Our target is the protein FAM136A. The site we are looking at lies on its helices, where hydrophobic side chains sit among polar and charged ones.

Here is the target sequence: MAELQQLRVQEAVDSMVKSLERENIRKMQGLMFRCSANCCEDSQASMQQVHQCIERCHAPLAQAQALVTTELEKFQDRLARCTMHCNDKAKDSIDAGSKELQVKRQLESCVTKCVDDHMHLIPTMTKKMKESLLSIGK

The binder is a nanobody, and it starts as: EVQLVESGGGVVQPGRSLRLSCAASGFSLKTYIIHWVRQAPGKGLEWIGNIAVFSSTKYNPSLKSLVTISRDDSTNTLYLQMNSLRAEDTAIYYCARGRSTKGTLDYWGKGTLVTVSS

The two are predicted to dock like this:
Amino acid sequence: MAELQQLRVQEAVDSMVKSLERENIRKMQGLMFRCSANCCEDSQASMQQVHQCIERCHAPLAQAQALVTTELEKFQDRLARCTMHCNDKAKDSIDAGSKELQVKRQLESCVTKCVDDHMHLIPTMTKKMKESLLSIGK
Amino acid sequence: EVQLVESGGGVVQPGRSLRLSCAASGFSLKTYIIHWVRQAPGKGLEWIGNIAVFSSTKYNPSLKSLVTISRDDSTNTLYLQMNSLRAEDTAIYYCARGRSTKGTLDYWGKGTLVTVSS
Repeated sequence: MAELQQLRVQEAVDSMVKSLERENIRKMQGLMFRCSANCCEDSQASMQQVHQCIERCHAPLAQAQALVTTELEKFQDRLARCTMHCNDKAKDSIDAGSKELQVKRQLESCVTKCVDDHMHLIPTMTKKMKESLLSIGK
Repeated sequence: EVQLVESGGGVVQPGRSLRLSCAASGFSLKTYIIHWVRQAPGKGLEWIGNIAVFSSTKYNPSLKSLVTISRDDSTNTLYLQMNSLRAEDTAIYYCARGRSTKGTLDYWGKGTLVTVSS
């Protein structure tokens, strides 16, 4: 049951990543390739100069990937701390003599609330990431 | 529960190609940075490369012409394609989940052994 709630979060995060790729990242990748192709058109450039030009063309996409990775890690860490607290409460209840089935139900309810609360953050997180992605390369 | 399970290792002749798999459960591969790392007998760990969100790859410069990392999101599986294998490629190969904010690897597979021998 707790694993099913974590699967809900995985599916929501996967959907968000897919949206970011389609709406923002794919466009940046296209710009990166056009920029890189232009680097190859300078017949006076040395091999090293062409490679350096191409590397600079990749910087905006690299920034975008780092931004998304960092925000995902922050979100996942926050959720993990929430569910860890649930596990600690369940262990305390068992140590205090509560029935195992009752503790399991309480744990599942706690984890469900963690997931529901964090699912509500995804739209805002997505909006902020899209805004930050649009500012890259300016 | 987070798990990574490597497979596809075995004995292979020099000059041949081999594709290793890393099946992930408990998390989505596409939202994390995943690394391939290897350890030759009696040696330290050697980083092969990684794949990040949006399928961006980076490779160890000494290996980049010989390896390709890819990912199948529908099966949540990571691949390492190795070409033109040499005896020095004999190693245990691991996939590991990375944390870019901490620069650490937090979950590792058990590894799969590749032996390159004539």

Residues are numbered sequentially along each chain, without an antibody numbering scheme. Every structure and outcome here is computed rather than measured, so take the effects on binding as plausible guesses.

We begin with the binder mutation F54L, in CDR2, and this candidate ranks worse than the start. Phe54 lies against a broad, largely hydrophobic patch formed by the target's Val17, Leu20, Glu21, Ile25, Gln65 and Val68. With leucine, the binder cannot be placed reliably, so we can only infer that the smaller side chain covers the patch less well.

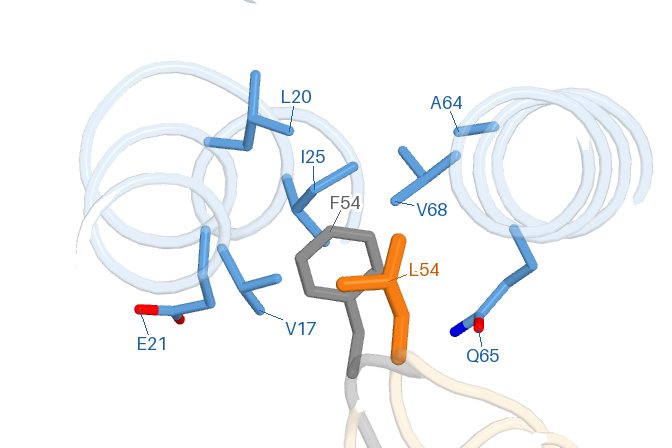
F54L, with the old side chain in gray, the new one in orange, and target residues including Val17, Leu20, Ile25 and Val68 in blue. Each close-up shows one of several predicted models, with close polar atoms joined by dashes; a bond that most other predictions lack is treated as absent in the text.

At the same position, F54V ranks far worse. Again the pose is too uncertain to read contacts from. Valine is smaller still, and the trend suggests that this patch needs bulk as well as hydrophobicity. The start remains our working design.

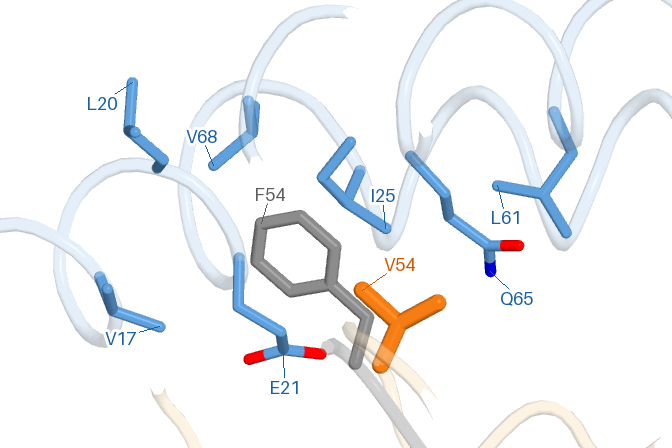
F54V laid onto the earlier design's pose, near the target's Val17, Leu20, Ile25 and Val68.

Over in CDR1, F27N leaves the ranking about where it was. Phe27 only grazes the target's Gln10, and asparagine brushes Gln6 and Gln10, while the binder's Thr101 loses contact with target Thr70. This ring, at the edge of the interface, seems to contribute little. The mutation is not carried forward.

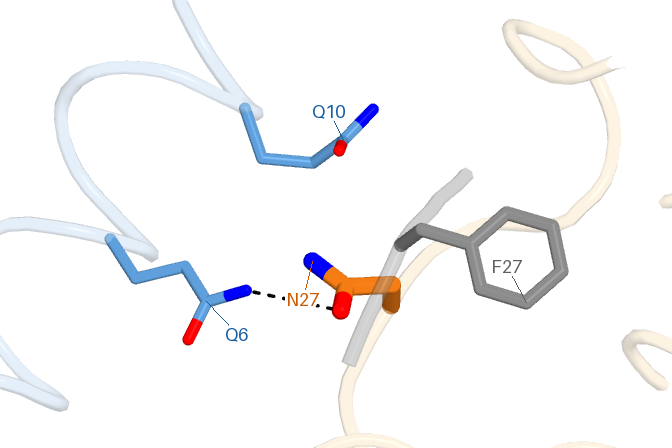
F27N beside the target's Gln6 and Gln10.

Now take K30M, which ranks far better. Lys30 rests against the target's Asp14, whereas methionine reaches Val17 and Lys18 as well. An uncharged, flexible chain probably suits the valine and the hydrocarbon stretch of Lys18, and it avoids bringing positive charges together. Although the binder's Thr101 loses contact with target Thr70, this becomes the working design.

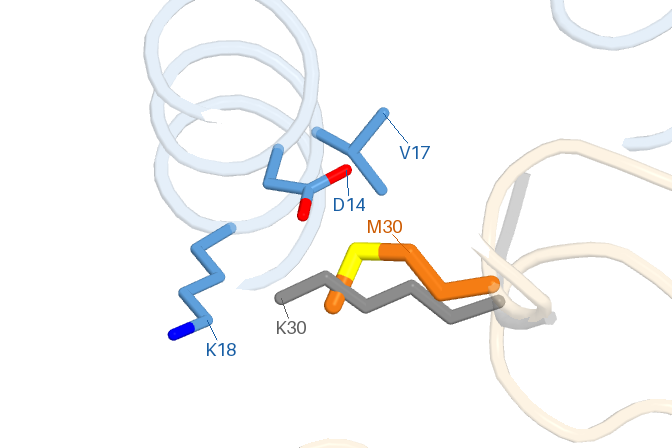
K30M with the target's Asp14, Val17 and Lys18.

From there, M30I ranks worse. Isoleucine touches the same target residues, Asp14, Val17 and Lys18, so the contacts alone don't explain the drop. Perhaps a branched chain adapts less easily to this surface. We keep methionine.

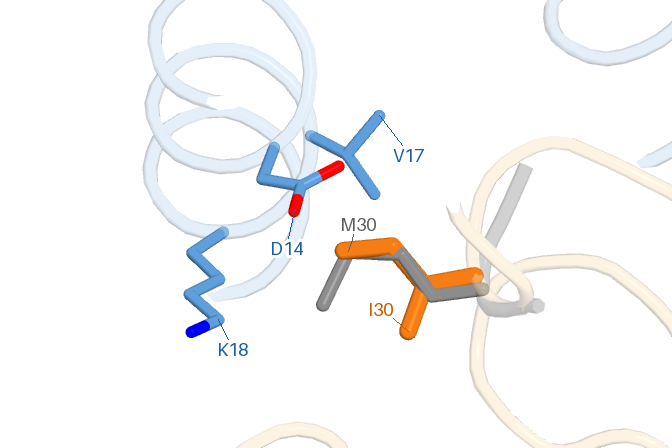
M30I with the target's Asp14, Val17 and Lys18.

The next candidate carries Y32N, also in CDR1, and it ranks better. Tyr32 leans on the target's Gln76, which asparagine hardly reaches. The gains appear elsewhere: the binder's Thr31 meets target Val17, its Arg99 hydrogen-bonds to Gln76, and its Thr101 returns to Thr70. Removing the ring may let these residues settle closer. The working design now holds both K30M and Y32N.

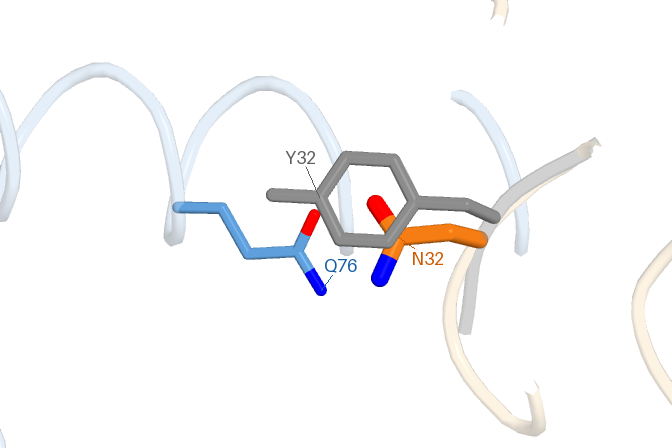
Y32N next to the target's Gln76.

Moving to CDR3, G98A ranks far worse. Gly98 skims the target's Glu73, while alanine makes no consistent contact. More tellingly, the binder's Arg99 stops resting against Glu73, and its Ser100 loses its hydrogen bonds to that glutamate. Glycine probably permits a loop shape that even an added methyl group disturbs.

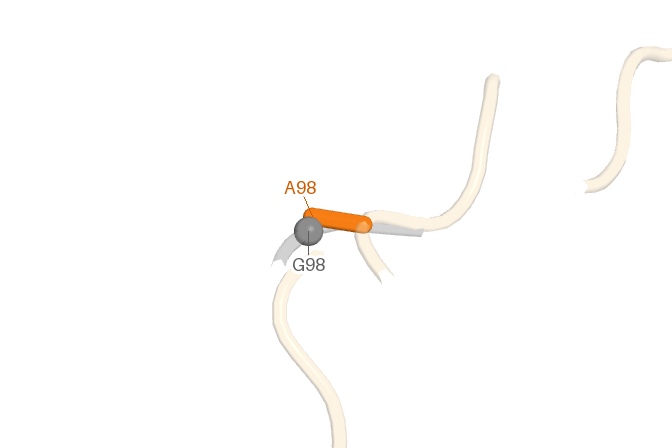
G98A, with no target residue close enough to be drawn.

Back in CDR1, T31L ranks worse. Thr31 sits against the target's Val13, Asp14 and Val17, and hydrogen-bonds to Gln76 through both backbone and side chain. Leucine keeps the packing and the backbone bond, and even reaches target Leu72, but it has no hydroxyl for the side-chain bond. The binder's Thr101 also loses its packing against Thr70 and Glu73. Extra hydrophobic contact apparently fails to cover those losses.

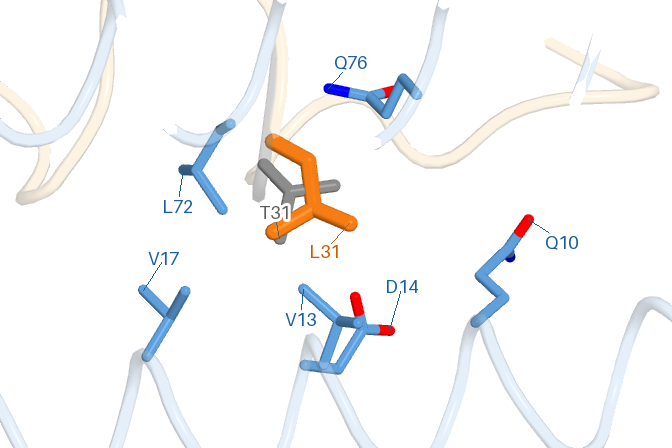
T31L among the target's Val13, Asp14, Val17, Leu72 and Gln76.

With N32I, the candidate ranks far worse. Both side chains make only glancing contact with target Gln76. Next door, however, the binder's Thr31 loses its contacts with Asp14 and Val17 and its backbone bond to Gln76. Taken with the tyrosine result, this suggests that a small polar residue at position 32 helps seat its neighbor.

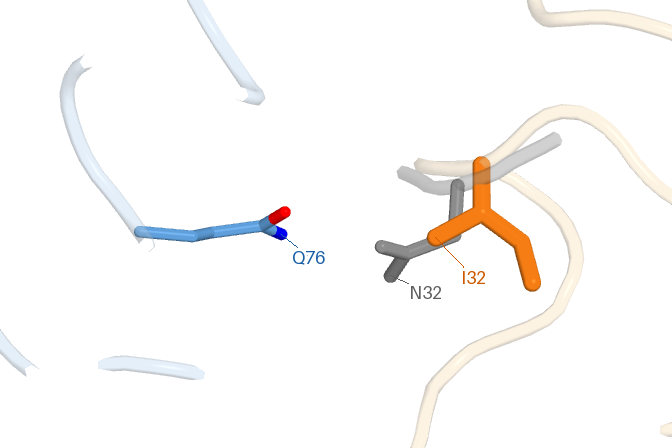
N32I next to the target's Gln76.

In CDR3, R99F ranks far worse. Arg99 lies along the target's Glu73, hydrogen-bonds to Gln76 and forms a salt bridge with Asp77. Phenylalanine can make neither polar interaction and merely brushes Glu73 and Gln76. The binder's Thr31 also loses a hydrogen bond to Gln76, and its Thr101 leaves Thr70. CDR2 picks up contacts, but evidently they don't compensate.

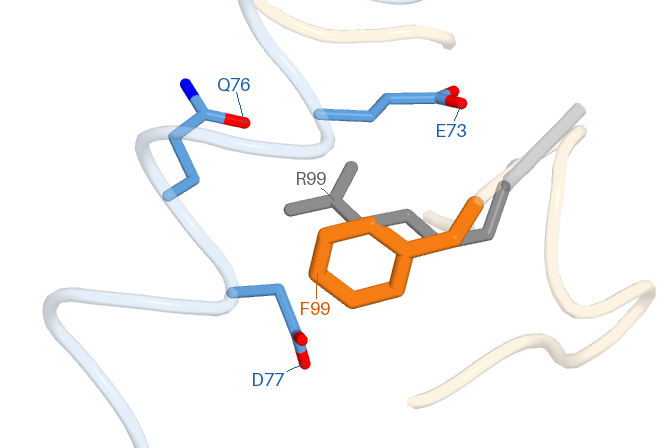
R99F with the target's Glu73, Gln76 and Asp77.

What about V53S, in CDR2? It ranks far worse. Val53 meets the target's Val68, one hydrophobic side chain against another, while serine gives that up and only grazes target Leu72. A small polar group is probably a poor match for this nonpolar surface.

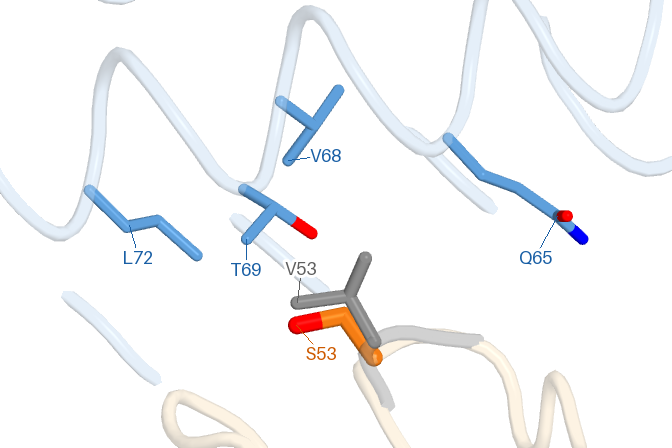
V53S with the target's Gln65, Val68, Thr69 and Leu72.

The CDR1 mutation S28T ranks far worse than the working design. Ser28 hydrogen-bonds to the target's Asp14. Threonine keeps that bond, presses against Asp14 and adds a bond to target Gln10, yet the binder's Thr31 loses contact with Asp14 and Val17. The extra methyl may shift the loop, so a local gain can come at a neighbor's expense.

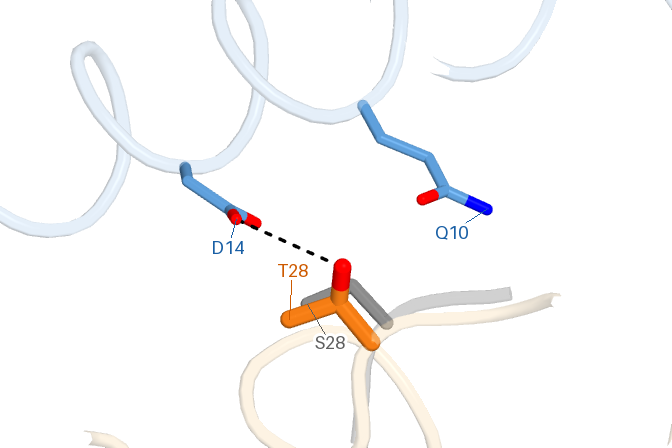
S28T beside the target's Gln10 and Asp14.

Returning to position 30, M30R ranks worse. Arginine keeps methionine's contacts with the target's Asp14, Val17 and Lys18 and adds a salt bridge to Glu21, but it puts a positive charge close to Lys18. Repulsion may outweigh the new bridge, which would also fit lysine's poor showing here.

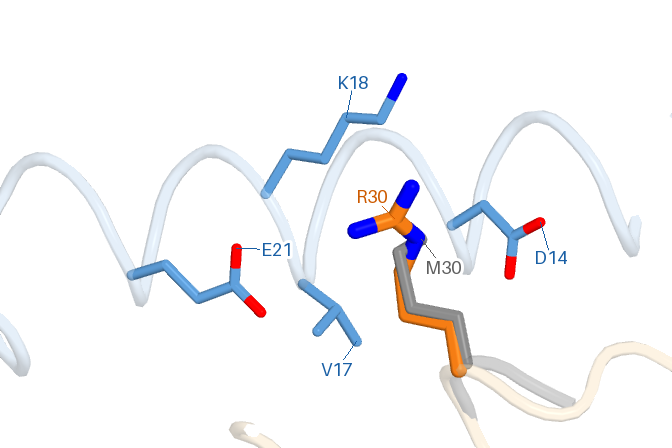
M30R with the target's Asp14, Val17, Lys18 and Glu21.

Next, R99E reverses a charge and ranks far worse. Where arginine engages the target's Glu73, Gln76 and Asp77, glutamate finds no lasting partner, plausibly because this acidic surface repels it. The binder's Thr31 and Thr101 lose hydrogen bonds too, despite some added contact in CDR2.

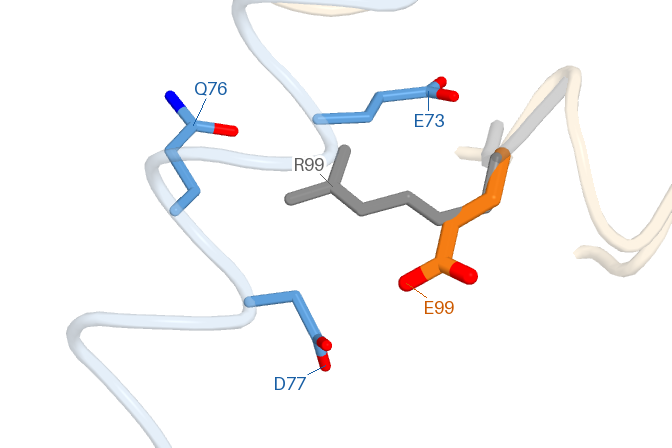
R99E with the target's Glu73, Gln76 and Asp77.

Removing that side chain with R99G also ranks far worse. Glycine retains none of arginine's contacts. CDR2 again gains some, but the binder's Phe54 leaves target Leu20, and its Thr31 and Ser100 lose hydrogen bonds. Since aromatic, acidic and minimal replacements all fall well short, arginine's own polar interactions probably matter.

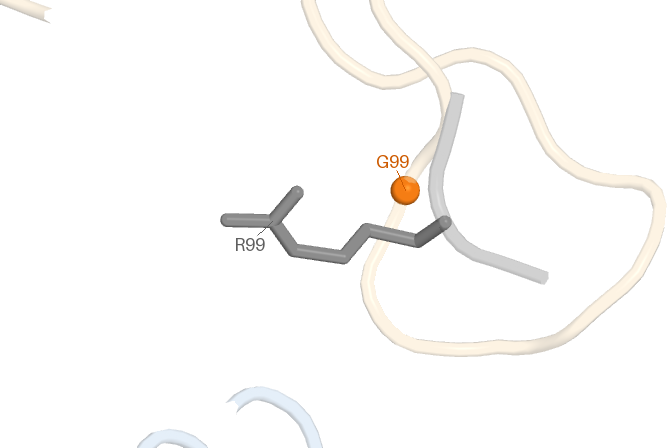
R99G, with the old binder laid onto the new pose and no target residue close enough to be drawn.

Further along CDR3, T101S ranks worse. Serine preserves threonine's backbone and side-chain hydrogen bonds to the target's Glu73, but loses the packing against Thr70 and Glu73. That points to a useful role for threonine's methyl group.

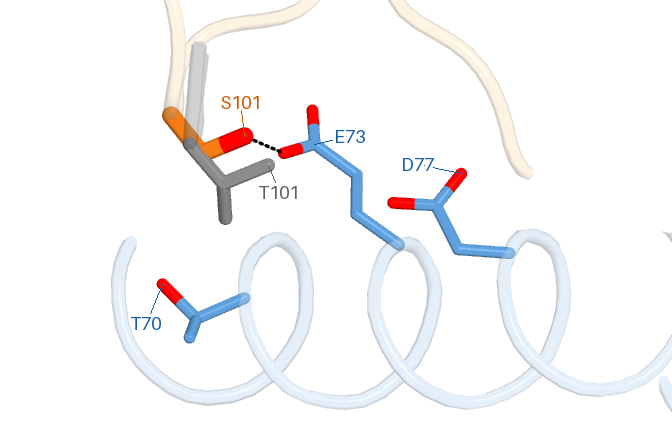
T101S with the target's Thr70, Glu73 and Asp77.

So the best design of the series carries K30M and Y32N. It ranks far better than the start, and its interface is predicted with moderate confidence.

Its sequence is: EVQLVESGGGVVQPGRSLRLSCAASGFSLMTNIIHWVRQAPGKGLEWIGNIAVFSSTKYNPSLKSLVTISRDDSTNTLYLQMNSLRAEDTAIYYCARGRSTKGTLDYWGKGTLVTVSS

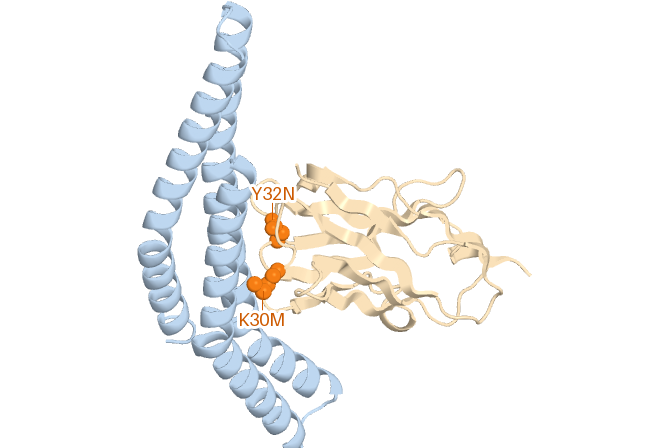
The whole final complex, with the target in pale blue, the binder in pale orange, and the side chains changed by K30M and Y32N as orange spheres.

What, then, does this target want from a binder? In CDR2, the predictions favor hydrophobic coverage: a large aromatic ring at 54 over the target's Val17, Leu20, Ile25 and Val68, and valine at 53 against Val68. In CDR3, they favor polar partners for an acidic stretch, with Arg99 bridging to target Asp77, Ser100 and Thr101 bonding to target Glu73, and Gly98 apparently allowing the loop to fit.

In CDR1, they favor flexible, uncharged methionine at 30, serine at 28 for target Asp14, threonine at 31 for target Gln76, and a small polar residue at 32. The binder's Ile33 and Ser56 also touch the target, but these candidates don't test them.

The predictions disfavor shrinking the hydrophobic side chains of CDR2, placing positive charge beside the target's Lys18, replacing the binder's Arg99 or trimming its Thr101. They also disfavor added bulk at binder positions 28, 32 and 98, where the cost seems to fall on the contacts of nearby residues.